The surface this antibody Fv covers is a mostly helical face of a MerR family DNA-binding transcriptional regulator from Desulfovibrionaceae. Acidic side chains are scattered across it, among tyrosines and short loops with exposed backbone. All structures and binding effects described here are predictions, and none has been measured.

Target sequence: MSRTYRIGQVARKLDVNTSVLRYWETEFPQIHPIRTRSGQRLYTEEHIKTLRMIQYLVYDEGLTIEGARKRLRERSQLQPIKEKIDAEQSAHVQTRALKLQIIDELLDMKRILEGKK

Starting Fv: VH: EVQLVESGGGLVQPGGSLRLSCAASGFTLSNHWVHWVRQAPGKGLEWVASINTRYGSTYYADSVKGRFTISADTSKNTAYLQMNSLRAEDTAVYYCARLLPGEEPHGYNVLAYWGQGTLVTVSS VL: DIQMTQSPSSLSASVGDRVTITCRASQSIDDRLAWYQQKPGKAPKLLIYSAKYLASGVPSRFSGSRSGTDFTLTISSLQPEDFATYYCQQGVSPRTPWTFGQGTKVEIK

Computed backbone of the complex, before any changes:
């Protein structure tokens, strides 16, 4: 079984309240979390990818719930969205790496300046 | 508690520049839309600009395009409005504001949290 | 651009009156309409979002409704703290300009 996530973990990953995730489950038939025997929701990585697309369509692109449902049914429309989300994630990682590199260079300069004494 | 605090307003001559700041506390600015809305003295509200801090996308009212630049520094939890080539009609109280949408199922494109505003006066 | 025509521009009312303010969109905005209250020298305060939902802490005497592109804010029994200016706002898309109605000033009679 691939890794699964509880609703609270997914809410933190997407920075939304759990009530928003429960509402999207009622509005988007593509979201069917796995249920434990106690009725708790378990989300897969594929569920999280779909939820990120919903987040982008509704909050970033500004579609209605109905418009977002239509977009998700049209497979040819999903690739540009996936590319946008993936590019943002790659740029965020790359920006962090650049910040760490700059900090290292500044620390090296400080060490050199202090060592001259 | 969610707070937004604007600063950087003041008196400036036409053609001048100012940079407004919107310092956020009680939440992380990352993954939020931030908006600037202005109100000229005795007048109504006018939307100015927005930024999506998750994707870096920016949007502007036609009245300010090419003159104003919205940005955010998530490491400082602060959004900015750089205002260049200022005109008398830019005189207003400038508010920064944040959306509701991550908190309520039906909260789309509404400004739930507002700062106190900062006054910009453009006058000779 | 989507125009928001708000009426009336001002009204006078007494404590206890029922007050109705309307806002008309120049084209469909679905339910993406918010109502704000603003008192002199203060920032606007969200009252109603998505046409009909009360924001947290807003008294139940406030309500919102929609019929097509016509939107209504109602105060069922006006209280002294309700004398203010009210604005509607369309937010149909986060990627296009938002527009506000011109405001309705509610004054004590």
């Amino acid at each position: 079984m691939s890794r699964t996530y509880r609703i609270g973990q997914v809410a933190r990953k997407l920075d939304v309240n759990t009530s928003v995730l429960r509402y999207w489950e009622t509005e988007f038939p593509q979201i069917h979390p796995i249920r434990t025997r106690s009725g708790q929701r378990l989300y897969t990585e594929e569920h999280i990818k779909t939820l990120r697309m919903i987040q982008y369509l509704v909050y970033d692109e500004g579609l209605t719930i109905e418009g977002a449902r239509k977009r998700l049914r049209e497979r040819s429309q999903l690739q540009p969205i996936k590319e946008k989300i993936d590019a943002e994630q790659s740029a965020h990682v790359q920006t962090r790496a650049l910040k760490l590199q700059i900090i290292d260079e500044l620390l090296d300069m400080k060490r050199i300046l202090e060592g001259k004494k | 508690e969610v707070q937004l605090v604007e600063s950087g307003g003041g008196l400036v001559q036409p053609g001048g520049s100012l940079r407004l700041s919107c310092a956020a506390s009680g939440f992380t600015l990352s993954n939020h839309w931030v908006h600037w809305v202005r109100q000229a003295p005795g007048k109504g509200l006018e939307w100015v600009a927005s930024i999506n801090t998750r994707y870096g996308s920016t949007y502007y009212a036609d009245s300010v395009k090419g003159r104003f630049t919205i940005s955010a520094d998530t490491s400082k939890n602060t959004a900015y409005l750089q205002m260049n080539s200022l005109r008398a009609e830019d005189t207003a109280v400038y508010y920064c504001a944040r959306l509701l949408p991550g908190e309520e199922p039906h909260g789309y494109n509404v400004l739930a949290y507002w700062g106190q505003g900062t006054l910009v006066t453009v006058s000779s | 651009d989507i125009q928001m025509t708000q009426s009336p521009s001002s009204l006078s009312a007494s404590v206890g009156d029922r007050v109705t303010i309307t806002c008309r969109a120049s084209q469909s905005i679905d339910d993406r309409l918010a109502w704000y209250q603003q008192k002199p020298g203060k920032a606007p305060k969200l009252l109603i979002y998505s046409a009909k939902y009360l924001a947290s802490g807003v008294p139940s005497r406030f309500s919102g409704s929609r019929s097509g592109t016509d939107f209504t804010l109602t105060i069922s029994s006006l209280q002294p703290e309700d004398f203010a200016t009210y604005y509607c706002q369309q937010g149909v898309s986060p990627r296009t300009p938002w527009t506000f109605g011109q405001g309705t000033k509610v004054e004590i009679k």

Numbering is sequential along each chain. Antibody residues carry HC (heavy chain) or LC (light chain), and unprefixed residues belong to the target. At the outset, CDR-H1 and CDR-H3 reach the loop holding D15 and N17, and CDR-H3 also lies against S19, Y23, V58 and Y59. CDR-H2 sits by Y56, D60, K84 and E88, while the LC covers the stretch from D60 to T64. Each step makes one mutation in the parent, the best design so far.

When LC P94E is modeled in the first step, the complex with the target is destabilized. The proline, in CDR-L3, rests against E61 and G62, whereas the glutamate variant cannot be placed on the target with confidence. A negative charge beside E61 is a plausible cause, as is the loss of the ring that restrains the loop. The proline stays.

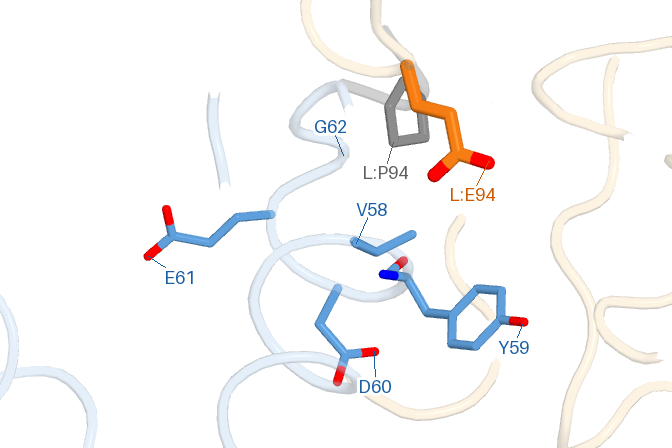
LC P94E beside target residues V58 to G62, with the old side chain gray, the new one orange and the target's residues blue. Throughout, dashed lines are the polar contacts of just the one model drawn; the text counts only contacts that most of the models share.

For binding to the target, LC R95K is predicted to be beneficial. This CDR-L3 arginine hydrogen-bonds to Y56 and the backbone of D60, and leans on E61. Lysine gives up those hydrogen bonds but keeps touching E61 and forms a salt bridge with it. One well-placed charge pair seems to be worth more here than the arginine's broader network. This variant becomes the parent.

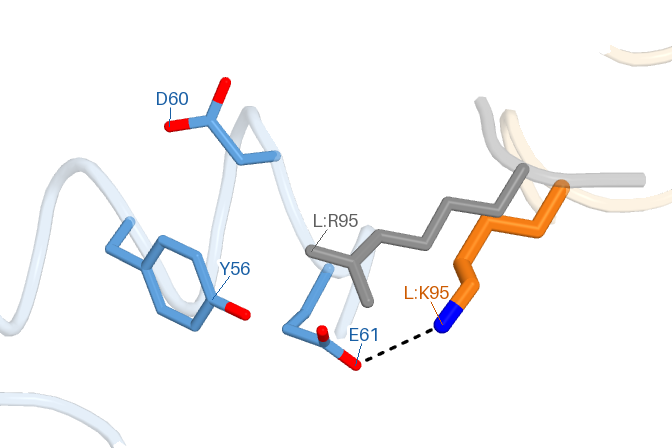
LC R95K with target residues Y56, D60 and E61.

According to the structural model, HC S57N leaves binding essentially unaffected. The position lies in CDR-H2, but neither serine nor asparagine makes lasting contact with the target, so exchanging these small polar residues probably has little to act on. The parent is kept.

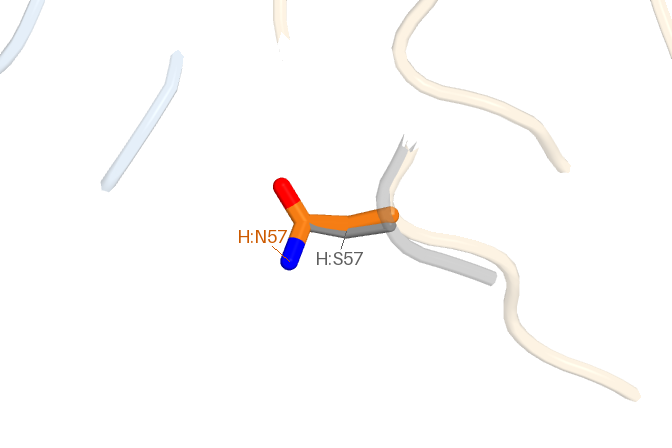
HC S57N, with no target residue near enough to be drawn.

By the model's reckoning, the HC R54Y variant is a much weaker binder than the parent. In the parent, this CDR-H2 arginine forms a salt bridge with D60 and lies against E88. With tyrosine, no reliable binding arrangement emerges. A neutral, stiff ring is presumably a poor substitute for a flexible positive side chain between two acids, and the arginine remains.

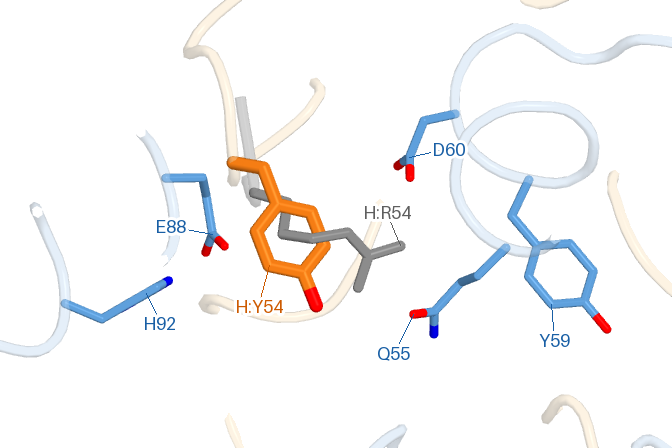
HC R54Y laid onto the parent's pose, with target residues including Y59, D60 and E88.

Against the target, the HC Y108K form is predicted to perform far worse than the parent. The CDR-H3 tyrosine sits against V58 and Y59, and with lysine the model is unsure how the complex fits together. Although the target offers many acids, this particular spot is largely nonpolar and probably needs the broad face of a ring. The mutation is dropped.

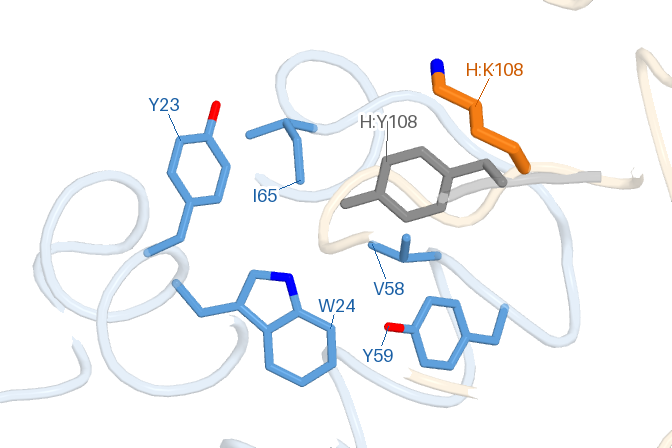
HC Y108K with target residues Y23, W24, V58, Y59 and I65.

Modeling HC S30R stabilizes the complex. The serine, in CDR-H1, has no persistent partner on the target. The much longer arginine forms a salt bridge with E88, and both hydrogen-bonds to H92 and lies along it. Next door, HC N31 gains a hydrogen bond and close contact with D15. The benefit likely comes from extending the interface at its edge, and the new parent carries HC R30 along with LC K95.

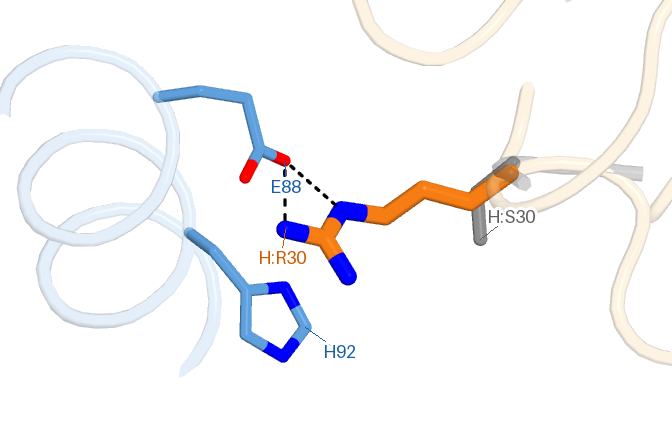
HC S30R with target residues E88 and H92.

HC G102H is predicted to be very harmful to binding. This CDR-H3 glycine works through its backbone, hydrogen-bonding to the backbone of N17 and to Y59. Histidine touches V16 instead. The backbone hydrogen bond from HC E103 to N17 also goes, as does the contact between HC P105 and S19. The added bulk appears to push the loop out of its close fit, so glycine is retained.

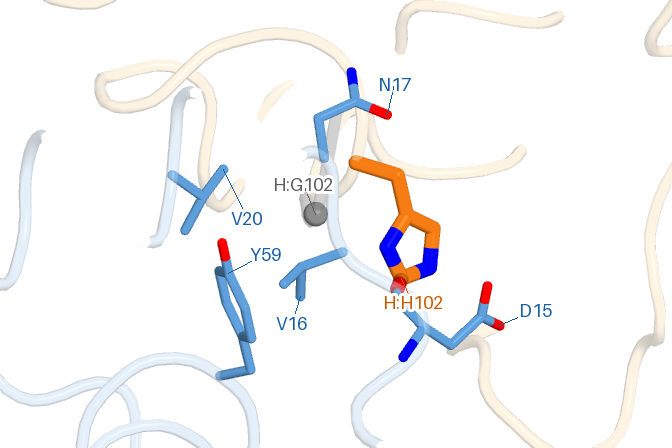
HC G102H with target residues D15, V16, N17, V20 and Y59.

In the structural model, HC Y55Q sharply decreases binding. The CDR-H2 tyrosine spans Y56, D60 and E88, while glutamine reaches only D60. HC R30 also loses its hold on E88 and H92, which suggests that the ring helps seat this whole side of the antibody. The parent stands.

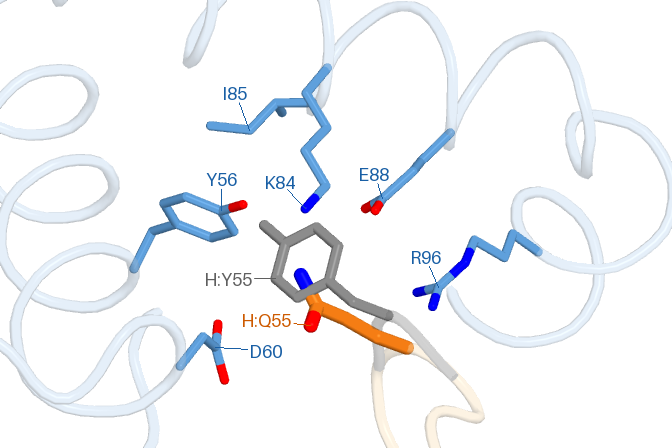
HC Y55Q with target residues including Y56, D60, K84 and E88.

The model reckons HC R54Y, now made in the parent containing HC R30, to be a far weaker binder than that parent. Here HC R54 lies against E88 and forms its salt bridge there, rather than with D60. Tyrosine again leaves the complex without a trustworthy pose. The extra arginine nearby apparently cannot cover for this one, which stays.

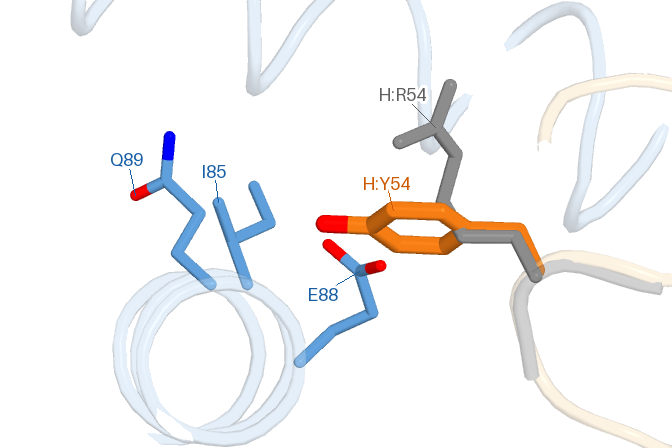
HC R54Y laid onto the parent's pose, with target residues I85, E88 and Q89.

The HC Y55D form is expected to perform much worse against the target than the parent. Aspartate keeps none of the tyrosine's contacts with Y56, D60 and E88, and HC R30 again comes away from E88 and H92. Charge repulsion may contribute, but neutral glutamine also fares badly, so the missing ring is the likelier common cause. Tyrosine is kept.

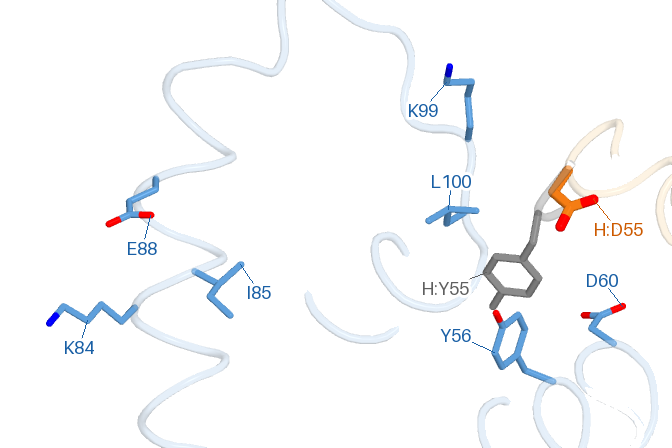
HC Y55D with target residues including Y56, D60, K84 and E88.

When HC R54E is modeled, the complex is strongly destabilized. The mutation puts an acid in place of the arginine that pairs with E88, and the antibody's position on the target becomes uncertain. Taken with the tyrosine results, this points to a need for positive charge near D60 and E88. The parent is unchanged.

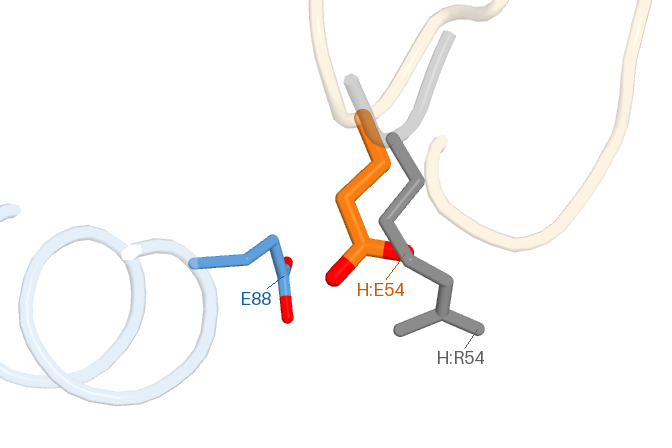
HC R54E laid onto the parent's pose, with target residue E88.

For predicted binding, LC P94L is severely harmful. The proline touches G62 in this parent, and the leucine variant yields no dependable complex. Leucine is uncharged, so repulsion from E61 cannot explain both mutations tried here. Proline's compact shape, or its restraint of CDR-L3, fits both results better, and it is preserved.

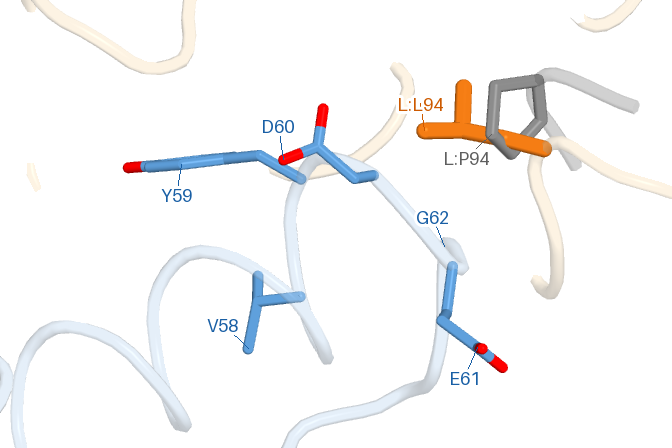
LC P94L beside target residues V58 to G62.

According to the model, HC Y108L greatly decreases binding. Leucine fails to maintain the tyrosine's contacts with V58 and Y59. Elsewhere in CDR-H3, HC E103 loses its backbone hydrogen bond to N17 and HC P105 leaves S19. Being hydrophobic is evidently not enough: the ring's size and flat shape probably help anchor the loop. The mutation is discarded.

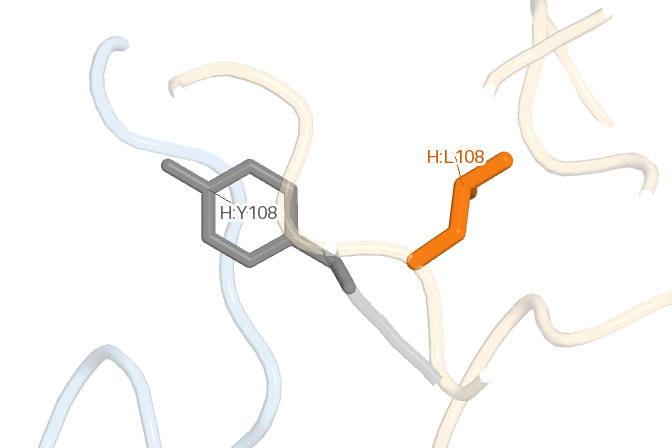
HC Y108L with the parent laid onto the variant's pose, and no target residue near enough to be drawn.

By the model's estimate, the HC R30N variant is a weaker binder than the parent. The arginine's links to E88 and H92 vanish, and HC N31 lets go of D15. Like the original serine, asparagine is polar but seems too short to bridge the gap. Arginine stays.

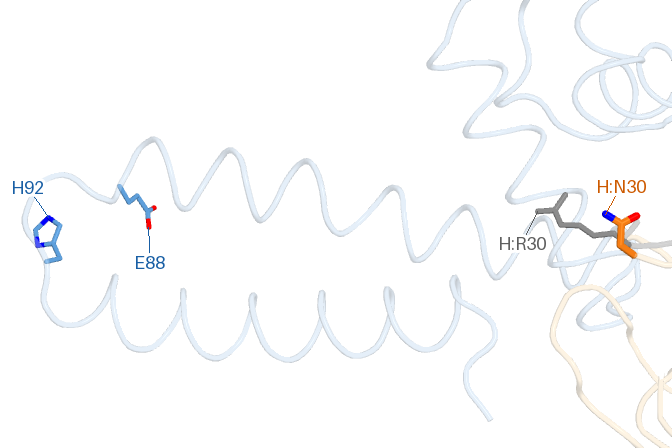
HC R30N with target residues E88 and H92.

Against the target, the HC P101S form is predicted to perform far better than the parent. Proline and serine both rest against Y59, so the contacts do not explain the gain. One possibility is that removing the ring lets the CDR-H3 backbone settle more comfortably around neighboring HC G102. The serine is carried into the new parent.

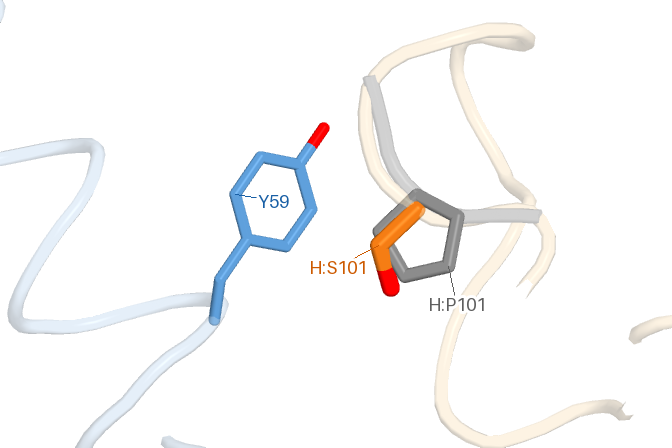
HC P101S with target residue Y59.

With HC R30Y modeled, the stability of the complex is about the same. Arginine offers a salt bridge to E88 and a hydrogen bond to H92, while tyrosine hydrogen-bonds to both and lies against both. Reach and hydrogen bonding therefore seem to matter more at this position than charge. The parent keeps its arginine.

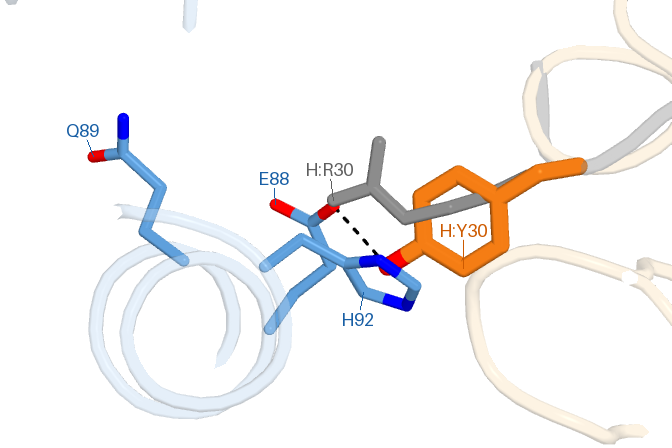
HC R30Y with target residues E88, Q89 and H92.

The best design overall combines LC R95K, HC S30R and HC P101S. It is predicted to bind far better than the starting Fv, and its interface is modeled with confidence.

Final Fv: VH: EVQLVESGGGLVQPGGSLRLSCAASGFTLRNHWVHWVRQAPGKGLEWVASINTRYGSTYYADSVKGRFTISADTSKNTAYLQMNSLRAEDTAVYYCARLLSGEEPHGYNVLAYWGQGTLVTVSS VL: DIQMTQSPSSLSASVGDRVTITCRASQSIDDRLAWYQQKPGKAPKLLIYSAKYLASGVPSRFSGSRSGTDFTLTISSLQPEDFATYYCQQGVSPKTPWTFGQGTKVEIK

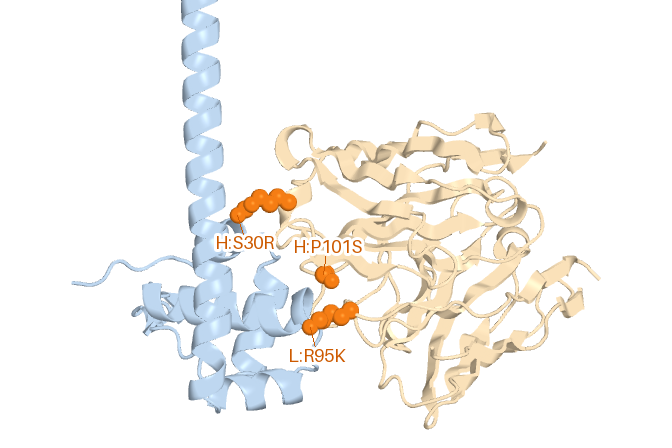
The whole final complex, with the target pale blue, the antibody pale orange and the side chains that differ from the start as orange spheres.

For this target, the predictions favor a binder that places aromatic rings on the central helix and positive charges beside particular acids. Tyrosine is preferred at HC 108, against V58 and Y59, and at HC 55, across Y56, D60 and E88. Arginine at HC 54 serves the acidic patch of D60 and E88, and lysine at LC 95 pairs with E61. HC 30 calls for a long hydrogen-bonding side chain, arginine or tyrosine, that reaches E88 and H92. The modeled hydrogen bonds from HC H32, HC W33, HC N52 and LC R32 are present in both the starting and final designs, though no step tests them.

Loop shape also appears to count. The predictions favor glycine at HC 102, where the backbone meets N17, serine over proline at HC 101, and proline at LC 94 beside G62. They argue against adding acids near D60, E61 and E88, trading either central tyrosine for a nonaromatic residue, removing the charge at HC 54, shortening HC 30, or adding bulk where CDR-H3 lies closest to the target's backbone.